Scientist: The target is a tetratricopeptide TPR_2 repeat protein: MLDDEAWLERRYYGGDLPAAAERALHAVGLNWENEEVSEAYIQEALALAPNHLAVHFGAYKFYYYRRRLKEALPHVEAWVVDALRRNAFPEDWRQVTGAHADFNNFDGEPRVFLFSLRAYGWLLARLRRIAEGREALLKVAELDLKDRMGALRLLAIIDQGNREEEED

The starting minibinder is: MEEDFEDFNPEVREIAELARRVFEEFVREEVEDDPEYEEAEEEYREFLDDLYAAQQLGLLVDRSSIPAFLSALRR

The predicted pose of the binder on its target:
């Protein structure tokens, strides 16, 4: 059973996303057919709330779905940093272990961290930073014992591509 | 594809169900072979994972994200 309502209410207790930024984020999707207009709304949200996770998550999705991967990267990095903080994990995700949380519950803040790290690792791999991307995905696979995130499948894709490139 | 989406709150589940219908229609009309199906399925899986993450982060989620998903399927 997912008990998200108490968790979601706790996340809203700060009340710190300006209404104008929230409206701008909503407008991105409403104007999706026009990339220039939707990007203008992303930039408006960033200007209004440059440190808010909602804005970075929206920007990550916008740039990722537009296949502008270099521009998506700083936003997924902000997501990983926030996920580490919310879990009270070490600042270096490489130091996270199964002792820091029960990742096998596949629930709550630990689950969101796994999503953020998978997104980060996969984005790096698509940016041709294979070693860094592989390292992050291996950490996801280490913590996620049942491979609920599918990190092993992503690693297999990366490793197959590397073999093909090494064969000159 | 019949999924109950029990990890999603009711309002977010409506979006997940819409995404499933979009995925199923795309597969029916546009996908001709297994590699194309696997690519489309990966896009659909990524969309659902991002939707769950947004829900847990307390972010606004609504159907305005569906056009982006459809664009990703078609590329």
């Amino acid at each position: 059973m997912l008990d998200d309502e108490a968790w979601l209410e706790r996340r809203y207790y700060g009340g710190d996303l300006p209404a104008a930024a929230e409206r701008a984020l909503h407008a991105v999707g409403l104007n999706w057919e026009n990339e220039e207009v939707s990007e203008a709304y992303i930039q408006e949200a960033l200007a209004l709330a440059p440190n808010h996770l909602a804005v970075h998550f929206g920007a990550y999705k916008f740039y990722y779905y537009r296949r502008r991967l270099k521009e998506a990267l700083p936003h997924v990095e902000a997501w990983v940093v926030d996920a580490l903080r919310r879990n009270a994990f070490p600042e270096d995700w490489r130091q996270v272990t199964g002792a820091h949380a029960d990742f096998n519950n596949f629930d709550g803040e630990p689950r969101v961290f796994l999503f953020s790290l998978r997104a980060y690792g996969w984005l790096l791999a698509r940016l041709r930073r294979i070693a860094e991307g592989r390292e992050a995905l291996l950490k996801v696979a280490e913590l996620d014992l049942k491979d609920r995130m599918g990190a092993l499948r992503l690693l297999a894709i990366i490793d197959q591509g590397n073999r093909e490139e090494e064969e000159d | 594809m019949e999924e109950d989406f029990e990890d999603f709150n009711p309002e977010v589940r409506e979006i997940a169900e819409l995404a499933r219908r979009v995925f199923e229609e795309f597969v029916r009309e546009e996908v001709e072979d297994d590699p194309e199906y696997e690519e489309a399925e990966e896009e659909y899986r990524e969309f659902l994972d991002d939707l769950y993450a947004a829900q847990q982060l307390g972010l606004l989620v609504d159907r305005s994200s569906i056009p982006a998903f459809l664009s990703a399927l078609r590329r």

Nothing here is measured in a lab; structures and outcomes alike are computed predictions.

The first trial makes the binder swaps E3D and Y52E. E3 has no steady target contact, while Y52, in helix 3, rests against target R111 and F115. Should I expect a boost in binding?

Colleague: No, expect about the same, so the start remains our baseline. E52 keeps both contacts and adds a salt bridge to R111. The pose shifts, though, and lost packing by binder D49 and Q56 may offset that gain.

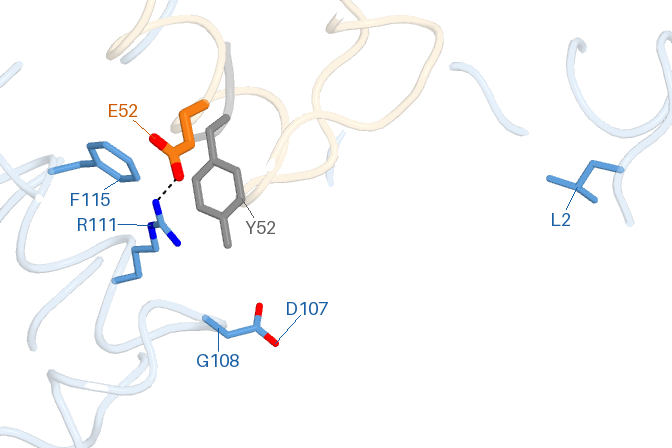
Y52E beside target R111 and F115, with the old side chain gray, the new one orange and target residues blue. In every panel, a dashed line is a polar contact in that particular model; the discussion ignores those that don't recur across predictions.

Scientist: Next are E42I and E46M in helix 3. E42 grazes target R153 and L154; E46 hydrogen-bonds to target Y64. Would this variant be preferred over the baseline?

Colleague: Yes, it is predicted to bind far better and becomes the baseline. Both new side chains lie against target W122, I42 also meets L154, and binder E43 takes over bonding to Y64. Nonpolar groups probably suit this greasy patch better than carboxylates, though neither swap can be credited alone.

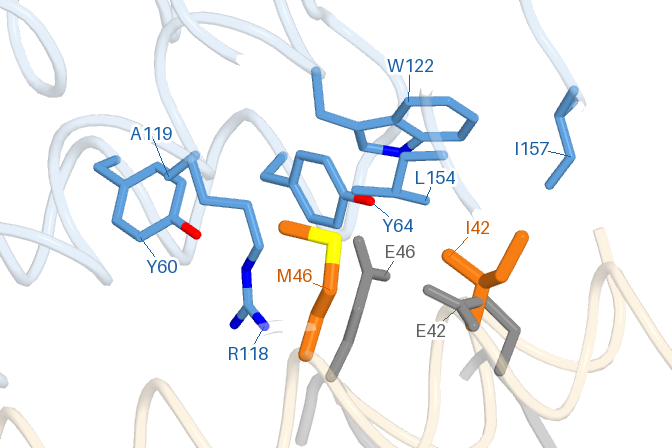
E42I and E46M with target Y64, W122 and L154.

Scientist: In that helix, E38 contacts target R153 and I157, while E43 bonds to target Y64 and R126. True or false: E38I with E43R would favor binding.

Colleague: False; predicted binding falls sharply. I38 loses the salt bridge to R153, and R43 gives up both partners and sits near target R67, another positive charge. This arginine-rich region seems to prefer acids.

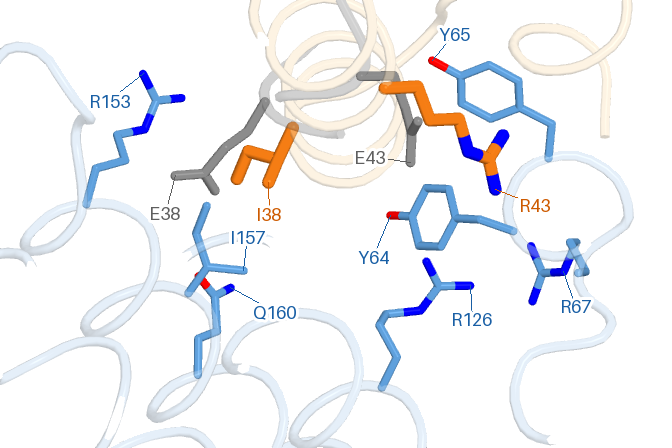
E38I and E43R with target Y64, R67, R126 and R153.

Scientist: Now Y52E returns with D7K. Loop residue D7 forms a salt bridge with target R111, and Y52 leans on R111 and target F115. Say whether the pair raises binding.

Colleague: It does in the prediction, and both swaps are kept. E52 bridges to R111, while K7 puts a like charge nearby. Since Y52E brings no gain alongside E3D, removing a competing acid at position 7 may matter, but the contacts don't settle it.

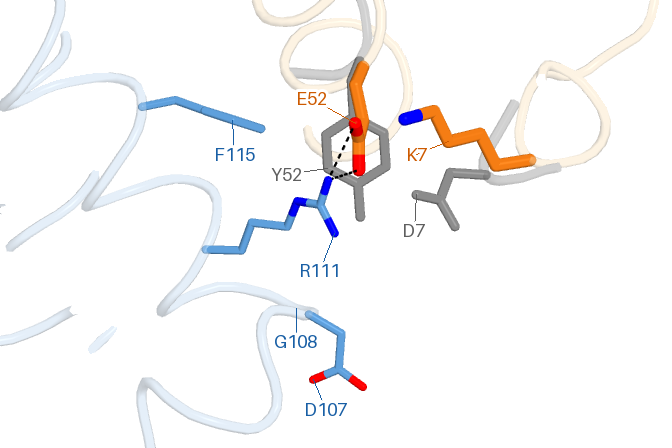
D7K and Y52E with target R111 and F115.

Scientist: In helix 3, D49 touches target F115 and pairs with target R118; L57 nestles among target L53, W79, R86 and V112. Does the binder do better with D49Q and L57K?

Colleague: No, it is predicted to bind far worse, in a different pose. Q49 bonds to the target backbone at N105 and F106, and K57 lands near target R11. Losing a salt bridge and bringing lysine toward R86 could each unsettle the original placement.

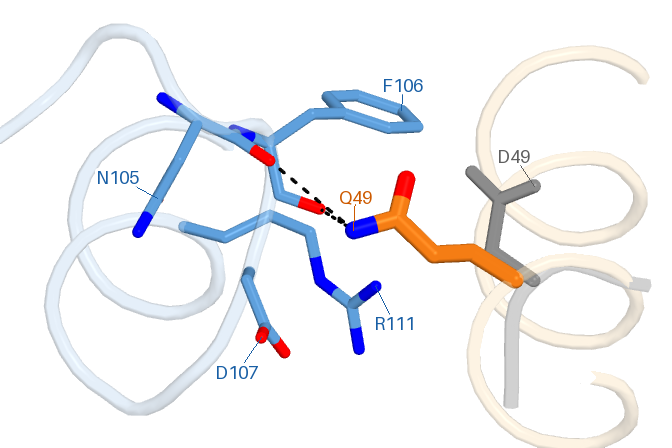
D49Q with target N105 and F106, the old binder laid onto the new pose.

Scientist: Take L57E, at that same site, with S65E in helix 4, where serine has no steady contact. My claim is that variant and baseline bind about equally.

Colleague: True, as modelled, so the baseline stands. E57 retains some packing and forms a salt bridge with target R86, while E65 pairs with target K61. Repulsion between E57 and target E109 may cancel some of the benefit.

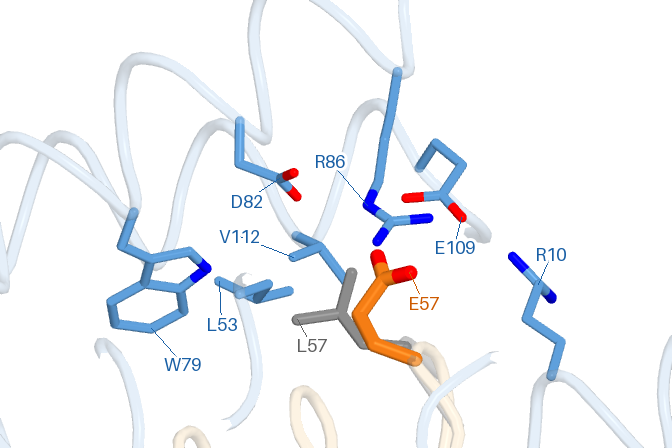
L57E with target L53, R86, E109 and V112.

Scientist: In the binder loop after helix 3, L59 touches target L53, A54 and F57, and L60 touches target W7, Y12 and Y13. Should I expect a boost from L59M and L60V?

Colleague: No, expect a decline. M59 adds Y13, and V60 trades a backbone bond to Y13 for contact with target H26. Binder L57 and G58 both lose contacts, suggesting that the leucines seat this loop better.

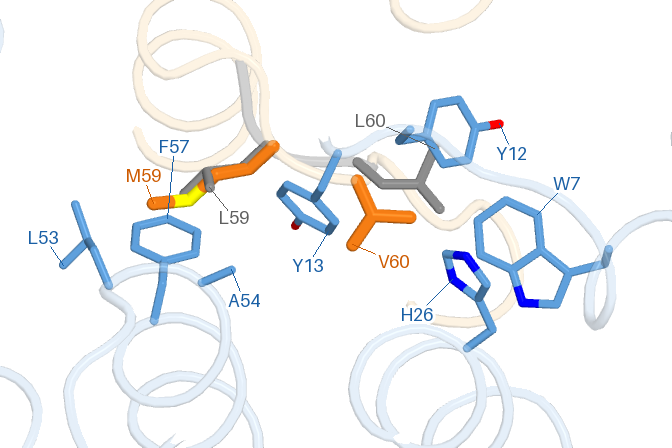
L59M and L60V with target W7, Y13, H26 and F57.

Scientist: Consider E11M and E43V. E11, in helix 2, only brushes target R10; E43 holds target Y64 and R126. Would this variant be preferred?

Colleague: No, the baseline is predicted to bind better. M11 remains peripheral, and V43 has no steady contact. The likely cost is glutamate's hydrogen bond and salt bridge, which valine's side chain cannot make.

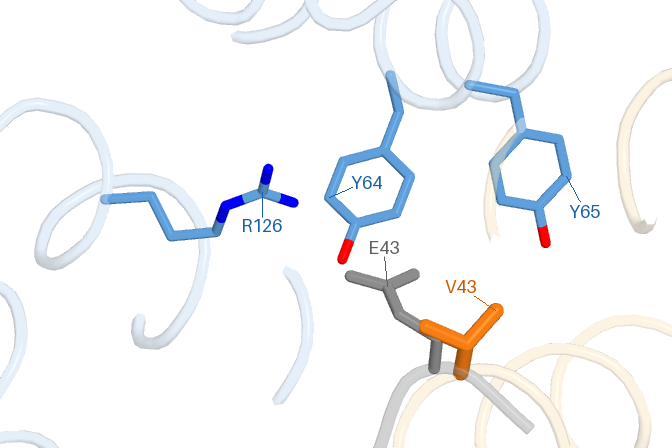
E43V with target Y64 and R126.

Scientist: Back in helix 3, D49 contacts target F115 and R118, and A53 touches target W79. True or false: D49G with A53V would favor binding.

Colleague: True, by prediction, and this becomes the baseline. G49 gives up the salt bridge, but V53 reaches target F57, W79 and F115. The pose shifts, bringing binder D50 against target K61 and Y65. Valine plausibly fills the aromatic pocket better, while glycine may allow the shift.

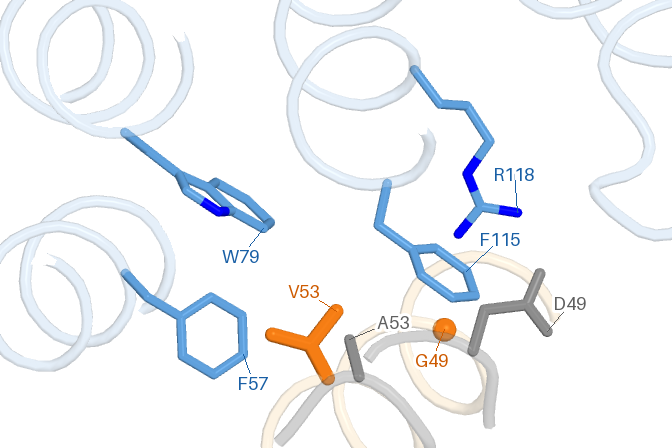
D49G and A53V with target F57, W79, F115 and R118.

Scientist: Nearby, binder F47 skims target Y65, while D50 hydrogen-bonds to it and touches target F57 and K61. Say whether F47Y with D50E raises binding.

Colleague: It doesn't; predicted binding is flat. Y47 stays marginal and E50 keeps the same partners, so these conservative swaps appear to offer nothing new.

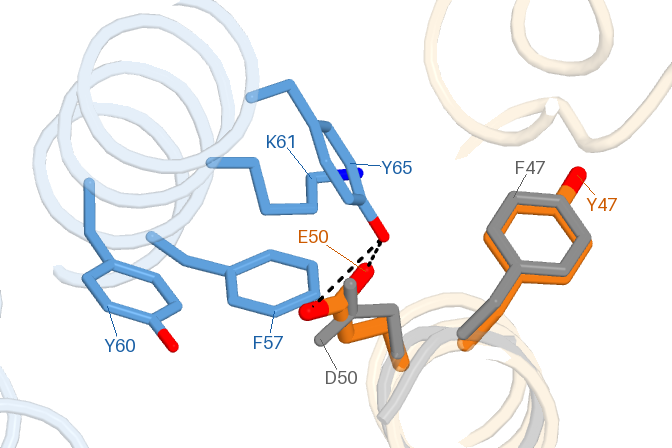
F47Y and D50E with target F57, K61 and Y65.

Scientist: Then come the loop swaps D33S and L60K. D33 has no steady contact. L60 now lies against target L2, W7, R10 and H26, with a backbone bond to target E22. Is binding better?

Colleague: No, it is expected to be about the same. S33 remains unengaged and K60 keeps only H26. Those lost contacts may contribute little in this pose.

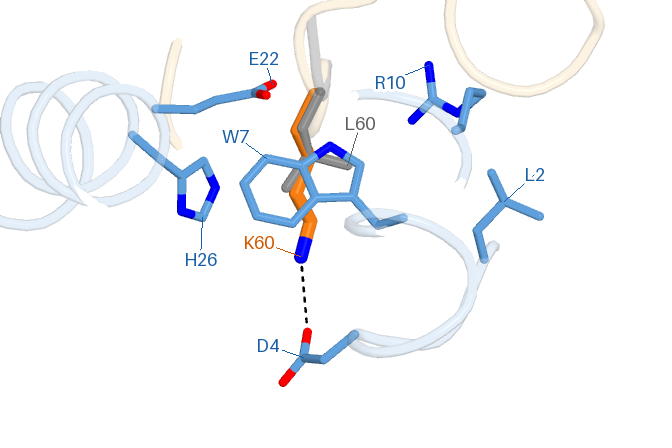
L60K with target W7, R10, E22 and H26.

Scientist: Binder G49 hardly reaches target F115 and R118, and P67, in helix 4, rests on target W32. I claim G49Q with P67V binds about as well as the baseline.

Colleague: False; it is predicted to bind far worse. Q49 packs against F115 and R118, and V67 still meets W32, but binder E38, D50 and Q56 lose contacts. Glutamine might crowd this pose, or replacing proline might alter helix 4; the contacts alone don't explain so large a drop.

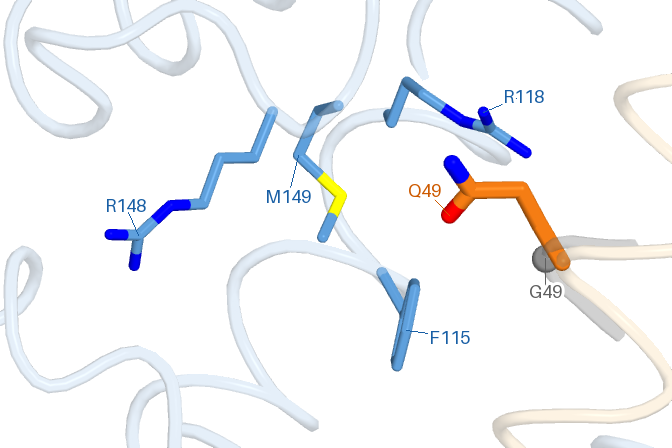
G49Q with target F115 and R118.

Scientist: In helix 4, S71 hydrogen-bonds to target W32, while A72 touches target Y65 and bonds through its backbone to target R67. Should I expect S71D and A72G to boost binding?

Colleague: No, expect no real change. Both hydrogen bonds survive, and the packing lost with alanine's methyl group seems dispensable.

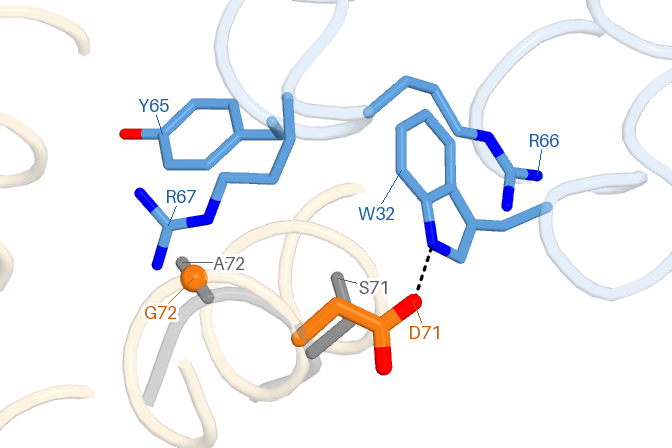
S71D and A72G with target W32, Y65 and R67.

Scientist: What about F47L and E52D? F47 just grazes target Y65; E52 lies against target R111 and F115 and pairs with that arginine. Would this variant be preferred?

Colleague: No, the baseline has better predicted binding. L47 makes a backbone bond to Y65. D52 keeps the salt bridge but stops packing against R111, and binder Q56 loses its hold on target D107 and G108. Glutamate's extra reach may matter, though F47L could share the blame.

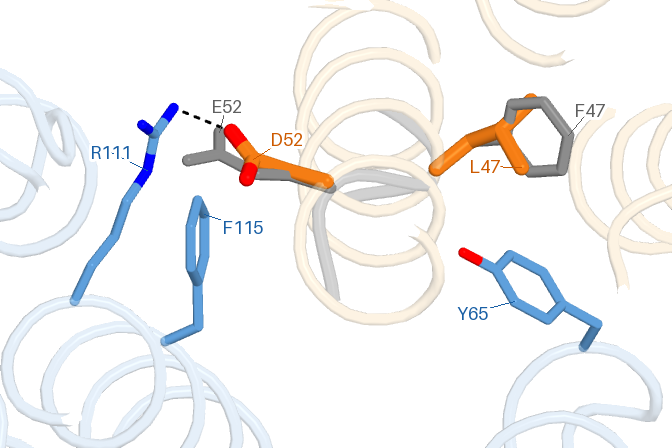
F47L and E52D with target Y65, R111 and F115.

Scientist: Now L60K joins S71D. L60 contacts target L2, W7, R10, E22 and H26, and S71 bonds to target W32. True or false: this would favor binding.

Colleague: False; computed binding is essentially unaffected. K60 again retains only H26, and aspartate apparently substitutes for serine in the bond to W32.

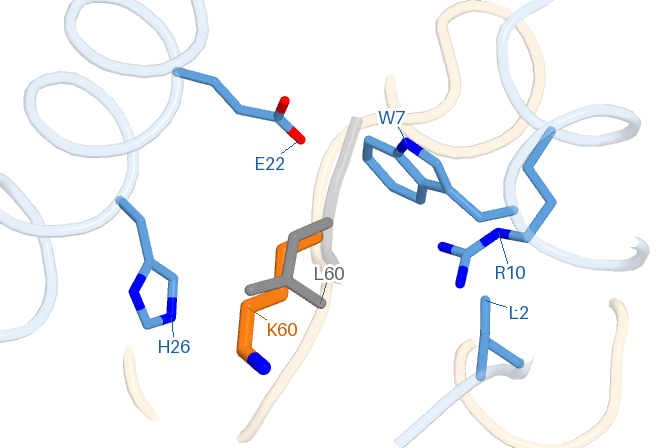
L60K with target L2, W7 and H26.

Scientist: Pair L60K with A72G instead, replacing that same leucine and the alanine beside target Y65 and R67. Say whether that raises binding.

Colleague: It doesn't; modelled binding stays level. K60 touches target H26, and G72 preserves the backbone bond to R67. Even together, the lost side-chain contacts seem to matter little.

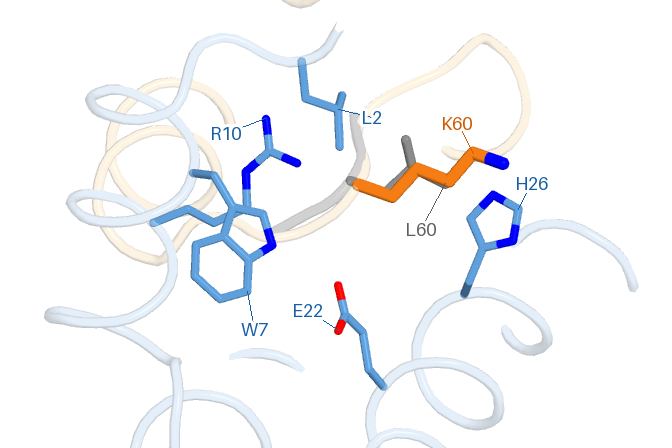
L60K with target R10, E22 and H26.

Scientist: Which design is best overall?

Colleague: The one carrying D7K, E42I, E46M, D49G, Y52E and A53V, predicted to bind far better than the start: MEEDFEKFNPEVREIAELARRVFEEFVREEVEDDPEYEEAEIEYRMFLGDLEVAQQLGLLVDRSSIPAFLSALRR

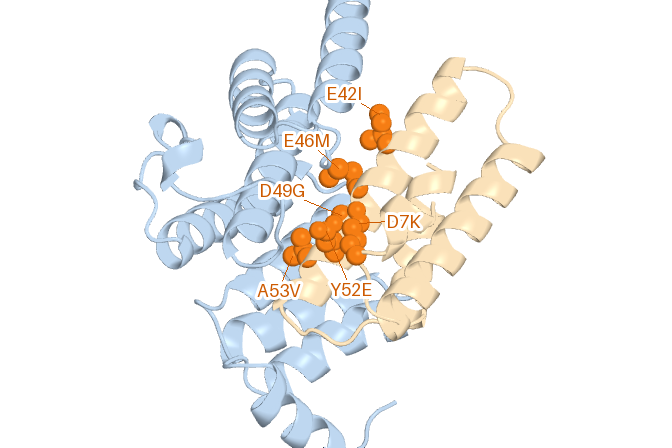
The final complex, with the target pale blue, the binder pale orange and side chains that differ from the start as orange spheres.

Scientist: So what does this target want from a binder?

Colleague: The predictions favor an interface carried by helix 3, with nonpolar side chains at binder 42 and 46 against target W122, and valine at 53 among target F57, W79 and F115. Around these, they favor glutamates facing the target's arginines: binder 38 to R153, 43 to R126 and 52 to R111. Binder L57 and L59 extend the packing, and helix 4 covers target W32.

Binder positions 60, 71 and 72 tolerate some change, as does 57 with glutamate. The predictions discourage removing the acid at 43, shortening it at 52, placing lysine at 57 or glutamine at 49, and combining L59M with L60V. Because the swaps all come in pairs, each single-position preference remains an inference.